User: The target is translation initiation factor 5A from Methanocaldococcus jannaschii: MPGTKQVNVGSLKVGQYVMIDGVPCEIVDISVSKPGKHGGAKARVVGIGIFEKVKKEFVAPTSSKVEVPIIDRRKGQVLAIMGDMVQIMDLQTYETLELPIPEGIEGLEPGGEVEYIEAVGQYKITRVIGGK

The starting design is an 89-residue helical minibinder: ERERRRRRRLAFYRKLSREERVPYATLLLAYRRFLRTPGGSEEDFYASIRRLRETPYYRRLFERLLGGGRPLSDEEVYEEAKRRYEELQ

Backbone model:
Amino acid sequence: MPGTKQVNVGSLKVGQYVMIDGVPCEIVDISVSKPGKHGGAKARVVGIGIFEKVKKEFVAPTSSKVEVPIIDRRKGQVLAIMGDMVQIMDLQTYETLELPIPEGIEGLEPGGEVEYIEAVGQYKITRVIGGK
Amino acid sequence: ERERRRRRRLAFYRKLSREERVPYATLLLAYRRFLRTPGGSEEDFYASIRRLRETPYYRRLFERLLGGGRPLSDEEVYEEAKRRYEELQ
């Protein structure tokens, strides 16, 4: 799947990211158990969608592979605020894009700097940087 | 071709101050939108520019950077947008 890489399930930690049923998620809980003396450990991983509020989970052996999204962390400058959308310009490439304004964000204003992420072709503003 | 456009965009915006980037980027986006609108006219671009001029931030830029301290006509803004857009292609 483009925009992902494989890792061992056993290497996952709360606060990291994982693909569950095609949805990029932030891990909020991991439970590991051994079903028997000779059986390999299994992990139950629970995540919340990065770009949509959906709870996902899976169970898999800790030795198995799972896809994780490649998170591209970027900085942008706000160009315009248009209702529930904001237009920004990336500060590395100077490309422009329009993003939803995340719930609870404060200090968003034209000319201001933001951090945002890209993962699997989706975008989200994560915070306002330095207020200017 | 794509890499050359990327380098031109980088060179253009890196010369601008933080305050200057917003008005220029918005101007070029308005011009691109005009070009990509089927049946679009210069009047559609002028309408977009009039809204930008209502923003004090853009008015200050247009007068200071593009007009040498004087208001620019709609036609002068259009020609500047066209010139810069074409340079970045």

Where do they meet?

Model: Every structure and effect described here is a prediction, and none rests on a binding measurement. The binder lies across target strands and an adjoining loop. From its first helix, Arg9 forms a salt bridge with target Glu95, while Leu10, Tyr13 and Arg14 gather around target Tyr94. Its second helix runs over target Gln77, Leu79, Gln87, Met89 and Thr96. Each mutant is compared with the baseline, the best design so far.

User: What does mutating binder Asp74 to Glu do?

Model: It is predicted to be neutral, so the baseline stays. The mutation lengthens a side chain in helix 5 while keeping its charge, and neither version makes a lasting contact with the target.

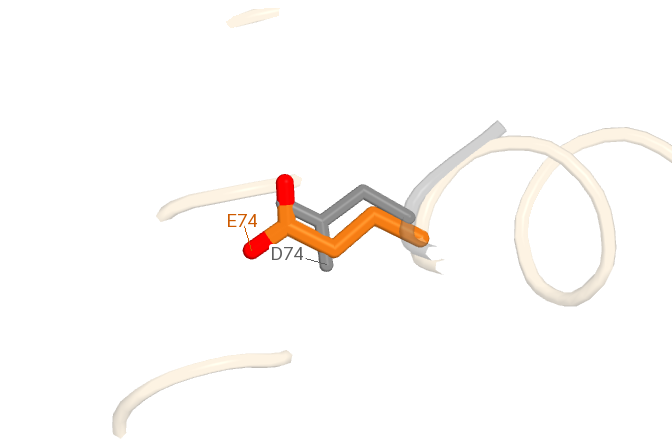
Asp74 to Glu, with the old side chain gray and the new one orange; target residues, otherwise blue, are too distant to appear. The close-ups each come from a single predicted structure, whose polar contacts are dashed; the discussion ignores those that don't recur across predictions.

User: What about Arg9 to Val, Leu10 to Val, Arg21 to Lys and Arg32 to Lys?

Model: This mutant is a far poorer predicted binder and is dropped. It has no reliable placement on the target. Valine cannot reproduce Arg9's salt bridge to target Glu95 or its hydrogen bond to the Thr93 backbone, and binder Leu10 and Arg21 both border target Tyr94. Disturbing that cluster is a plausible cause, though no single mutation can be blamed.

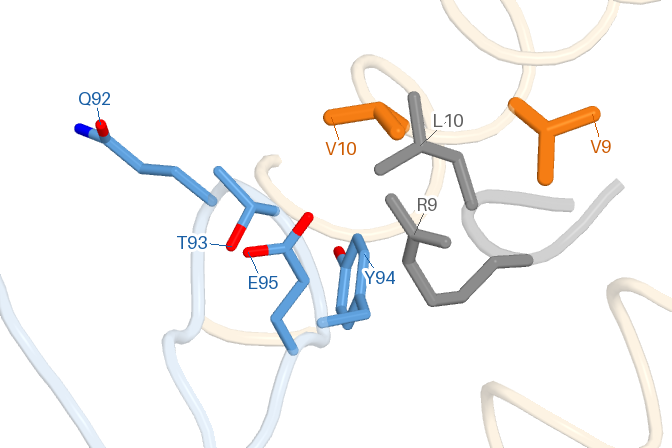
Leu10 to Val and Arg9 to Val, beside target Gln92, Thr93, Tyr94 and Glu95.

User: And Leu10 to Ile, Leu29 to Met and Tyr46 to Lys?

Model: Together they are expected to help greatly, and all three enter the baseline. Ile10 keeps leucine's contact with target Tyr94 but not Thr93. Met29 lies against target Gln87 and Thr96 as leucine does, and position 46 in helix 3 stays off the interface. Elsewhere, binder Arg32 gains a hydrogen bond to target Thr96, and binder Tyr58 meets target Ala80. The binder may settle better overall, but the credit belongs to the set.

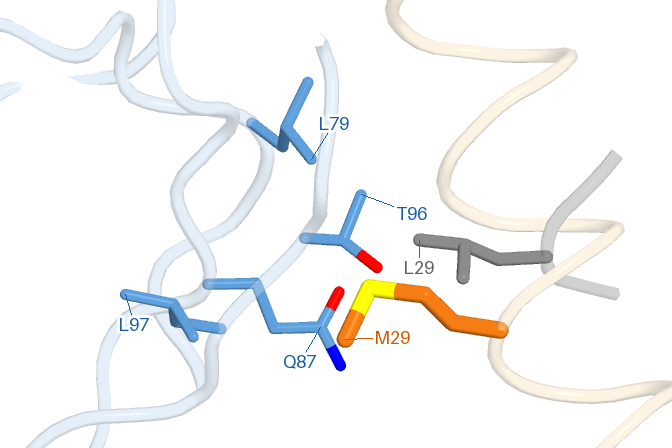
Leu29 to Met, with target Leu79, Gln87, Thr96 and Leu97.

User: How do Met29 to Leu, Thr55 to Ile and Tyr58 to Phe fare?

Model: They are predicted to be deleterious and are not kept. Leu29 retains target Gln87 but loses Thr96. In helix 4, Phe58 still rests on target Leu79, Ala80 and Pro110, but lacks the hydroxyl that bonds to the backbone of Leu79 and Ile81. Loop position 55 has no stable contact either way. The losses at 29 and 58 could both contribute.

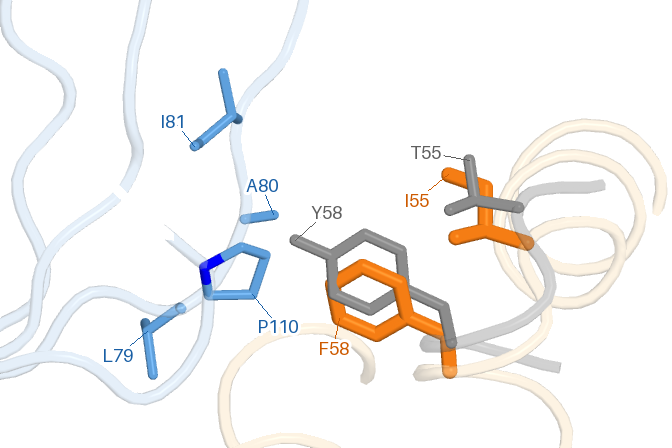
Tyr58 to Phe and Thr55 to Ile, with target Leu79, Ala80, Ile81 and Pro110.

User: What happens with Ala25 to Gly?

Model: By the model, this mutant is far less likely to bind, so the baseline holds. Ala25, in helix 2, sets its methyl group against target Leu79, and with glycine no dependable complex emerges. Removing the methyl may cost both packing and helix stability in this particular sequence.

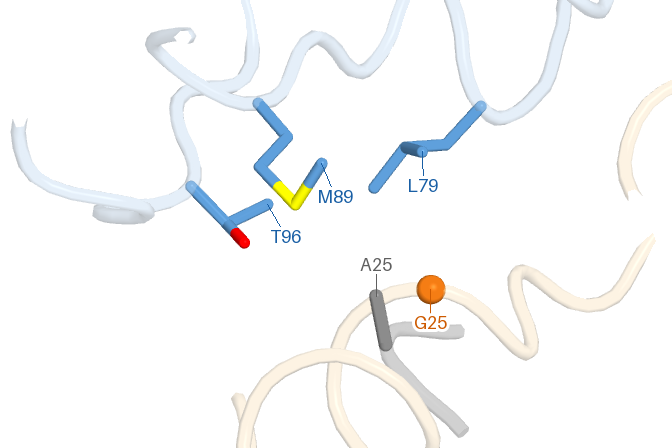
Ala25 to Gly, near target Leu79, Met89 and Thr96.

User: Suppose the mutations are Arg9 to Met, Tyr13 to Met, Arg18 to Tyr and Thr26 to His?

Model: That combination is expected to hurt badly and is discarded. Its docking is uncertain, so only the old contacts offer clues. Binder Arg9 and Arg18 pair with target Glu95 and Glu113, Tyr13 covers target Met89 and Tyr94, and Thr26 only grazes the surface. Losing both charges and that aromatic packing at once may be too much.

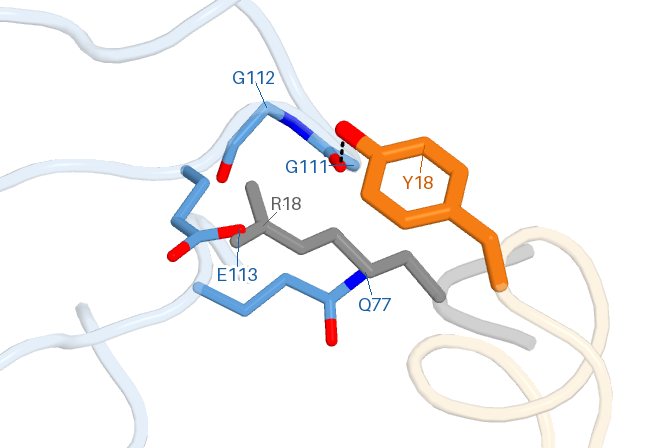
Arg18 to Tyr, beside target Gln77, Gly111, Gly112 and Glu113.

User: What of Arg9 to Tyr, Arg32 to Thr and Arg33 to Lys?

Model: These are predicted to be very harmful, and none is adopted. Tyr9 loses arginine's hold on target Thr93, Tyr94 and Glu95. Thr32 gives up the hydrogen bond to target Thr96, and Lys33 merely brushes target Glu98, where arginine makes a salt bridge. Binder Arg6 picks up Glu95, apparently without making up the difference. Arginine's reach and hydrogen bonding probably matter at one or more of these positions.

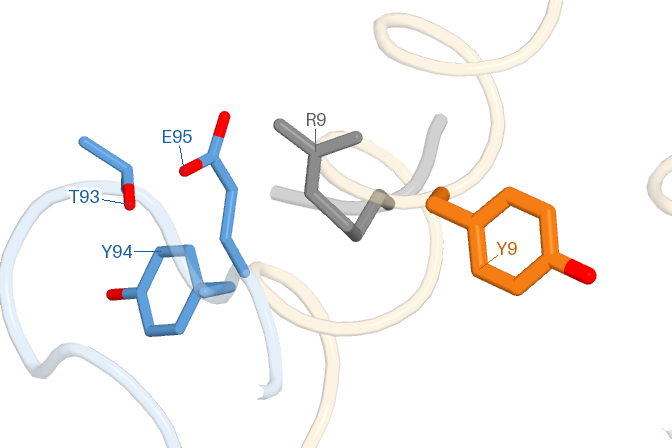
Arg9 to Tyr, with target Thr93, Tyr94 and Glu95.

User: And Tyr13 to His, Arg18 to Tyr and Leu52 to Ile?

Model: The result is a much poorer predicted binder, leaving the baseline unchanged. No trustworthy bound arrangement is found. Histidine offers target Met89 and Tyr94 a smaller, more polar ring, and Tyr18 cannot form a salt bridge with target Glu113. Either may matter, as may the change at binder Leu52, although that helix 3 residue only skims target Ala80.

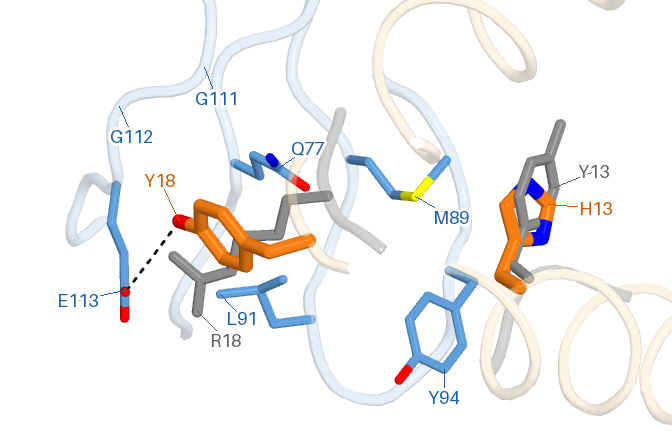
Arg18 to Tyr and Tyr13 to His, with target residues including Gln77, Met89, Tyr94 and Glu113.

User: How about Arg14 to Ala, Ala25 to Gly, Glu54 to Ser and Glu80 to Ile?

Model: This set is predicted to be slightly beneficial and becomes the baseline. Ala14 still touches target Tyr94, Gly25 has only glancing contact where alanine rests on target Leu79, and positions 54 and 80 remain off the interface. Binder Met29 extends onto target Leu97 and Glu98. Since Gly25 alone is predicted to be very harmful, its effect evidently depends on the accompanying mutations, though the contacts do not show how.

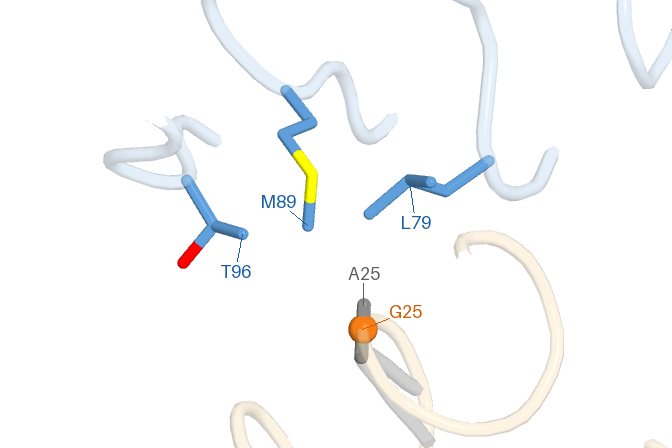
Ala25 to Gly, with target Leu79, Met89 and Thr96.

User: What does Ala14 to Val do?

Model: It is expected to hurt severely, so alanine stays. Ala14 sits against target Tyr94, whereas the valine mutant cannot be placed with confidence. Size alone is an unlikely reason, because the larger arginine fits here in earlier designs. Valine branches close to the backbone, which may crowd its neighbours or strain helix 1.

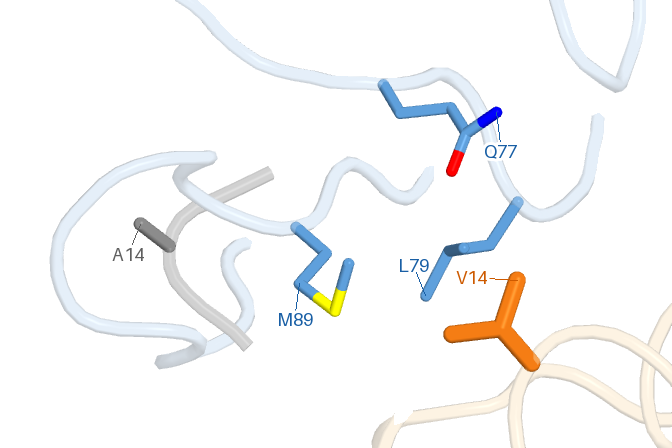
Ala14 to Val, with target Gln77, Leu79 and Met89.

User: And Thr26 to Val, Met29 to Leu and Tyr85 to Phe?

Model: They are predicted to be harmless, but bring no gain and are not carried forward. Val26 resembles threonine in shape and keeps the contact with target Leu79. Leu29 holds target Gln87 and Thr96 while giving up Leu97 and Glu98, and position 85 stays out of contact. Binder Arg32 also loses its bond to Thr96, which suggests that bond is dispensable here.

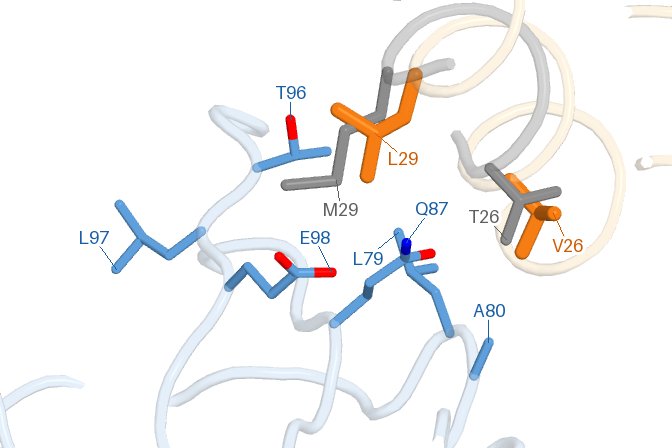
Met29 to Leu and Thr26 to Val, with target residues including Leu79, Gln87, Thr96 and Glu98.

User: What about Arg21 to Gln?

Model: The mutant is about as likely to bind, by the model, and the baseline keeps arginine. Arg21 in helix 2 lies along target Gln77, Met89 and Tyr94. Glutamine keeps Tyr94 and hydrogen bonds to Gln77, perhaps offsetting the loss of Met89 and of the salt bridge between binder Arg33 and target Glu98.

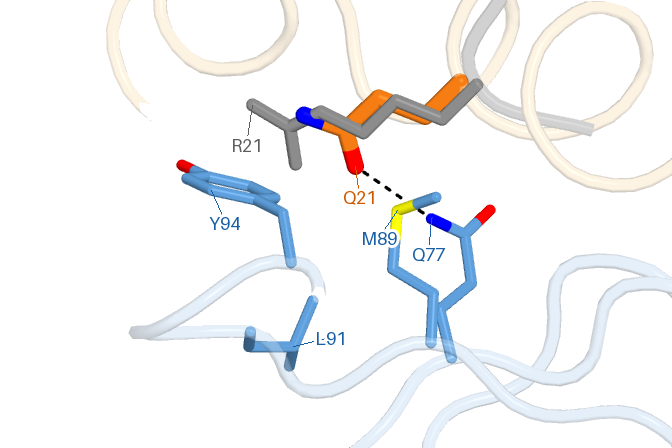
Arg21 to Gln, among target Gln77, Met89, Leu91 and Tyr94.

User: How do Pro23 to Phe, Tyr58 to Phe, Ala81 to Val and Glu86 to Ala turn out?

Model: As a group they are predicted to be neutral, and the baseline stands. Phe58 stays on target Ala80 but loses Pro110 and the hydrogen bond to the Leu79 backbone. The other mutated positions have no persistent target contact. New contacts, such as binder Ile10 with target Thr93, may compensate.

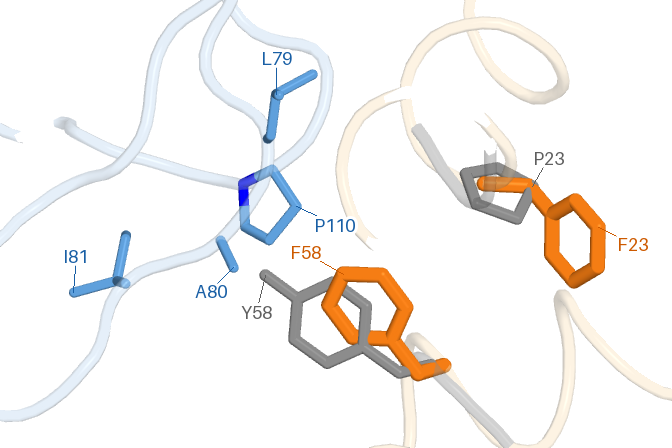
Tyr58 to Phe and Pro23 to Phe, with target Leu79, Ala80, Ile81 and Pro110.

User: What happens with Ala14 to Arg?

Model: It is expected neither to help nor to hurt, so Ala14 remains. Arginine makes only faint contact with target Tyr94, where alanine sits more closely, and its length seems to add nothing. This also suggests that Ala14 is not required for the binder to tolerate Gly25.

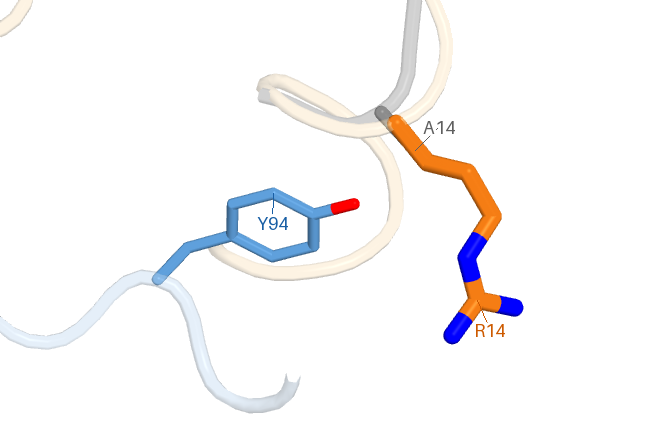
Ala14 to Arg, beside target Tyr94.

User: And Pro23 to Leu?

Model: This gives a slightly better predicted binder, which becomes the baseline. Neither residue engages the target steadily. Binder Arg18 gains contact with target Gly111 and loses its salt bridge to Glu113, which does not obviously explain the gain. Leucine supplies the backbone amide hydrogen that proline lacks, so it may subtly reshape or steady helix 2.

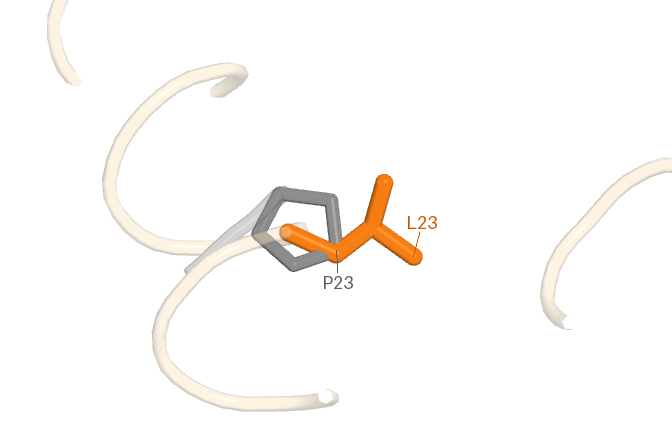
Pro23 to Leu, with no target residue near enough to be drawn.

User: What of Arg9 to Leu, Tyr13 to Ile, Arg18 to His and Met29 to Arg?

Model: By the model, binding becomes far less likely, and the mutant is set aside. It has no convincing position on the target. The mutations remove the charge facing target Glu95 and the ring over Met89 and Tyr94, shorten the side chain near Gly111, and put a charge where methionine lies across Gln87 and Thr96. Their effects cannot be separated.

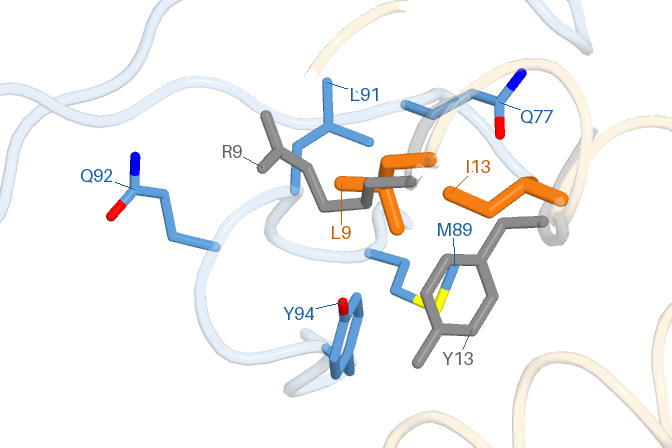
Arg9 to Leu and Tyr13 to Ile, with target Gln77, Met89, Leu91, Gln92 and Tyr94.

User: What does Ala81 to Val do?

Model: It is predicted to be harmful and is not kept. This helix 5 position has no steady target contact with either residue, yet binder Thr26, Met29 and Arg33 lose contacts with target Leu79, Leu97 and Glu98, respectively. An indirect shift in helix packing is possible. It would have to depend on context, since Val81 also appears in an earlier neutral combination.

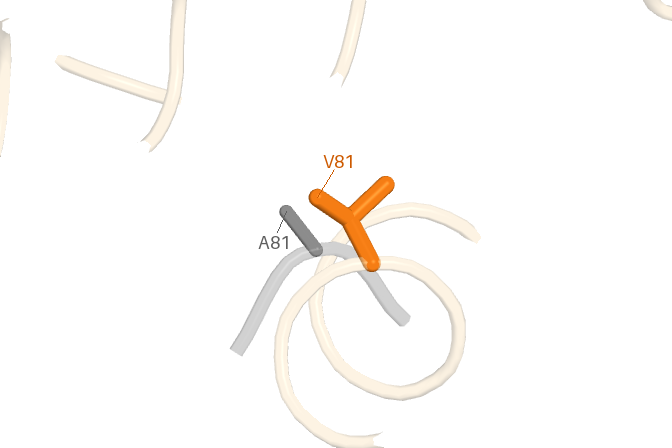
Ala81 to Val, with no target residue close enough to show.

User: Which design comes out best, and what does this target want from a binder?

Model: The best is the baseline that includes Pro23 to Leu: ERERRRRRRIAFYAKLSREERVLYGTLLMAYRRFLRTPGGSEEDFKASIRRLRSTPYYRRLFERLLGGGRPLSDEEVYEIAKRRYEELQ

It also carries Leu10 to Ile, Arg14 to Ala, Ala25 to Gly, Leu29 to Met, Tyr46 to Lys, Glu54 to Ser and Glu80 to Ile. It is a far better predicted binder than the start, and its interface is modelled with confidence.

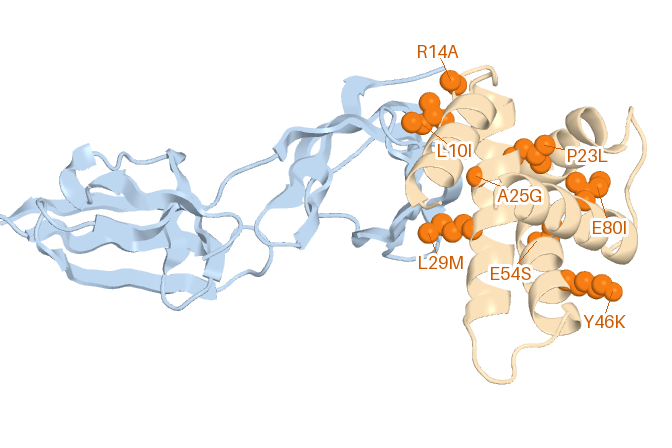
The final complex, with the target pale blue, the binder pale orange and side chains that differ from the start as orange spheres.

The predictions favor a binder that surrounds target Tyr94 and Met89 with nonpolar surface and places arginines around that patch. In helix 1, this means Arg9 reaching target Glu95 and the Thr93 backbone, an aliphatic residue such as Ile10, and the ring of Tyr13. In helix 2, Arg18 bonds through its backbone to target Gln77. Every mutant replacing Arg9, Tyr13 or Arg18 is a far poorer predicted binder, although none is changed alone.

Farther along, the favored design spreads Met29 over target Gln87 and Thr96 to Glu98, with Arg32 and Arg33 adding polar contacts. Binder Tyr57 and Tyr58 meet target Pro110, and Tyr58 bonds to the Leu79 backbone. There is some latitude: position 21 accepts glutamine, and Val26, Leu29 and Phe58 each appear in a neutral combination. Leucine is slightly preferred over proline at 23.

The predictions disfavor valine at 14 and stripping several interface arginines together. Gly25 and Val81 call for caution, since each is predicted to be harmful alone and is tolerated only alongside other mutations.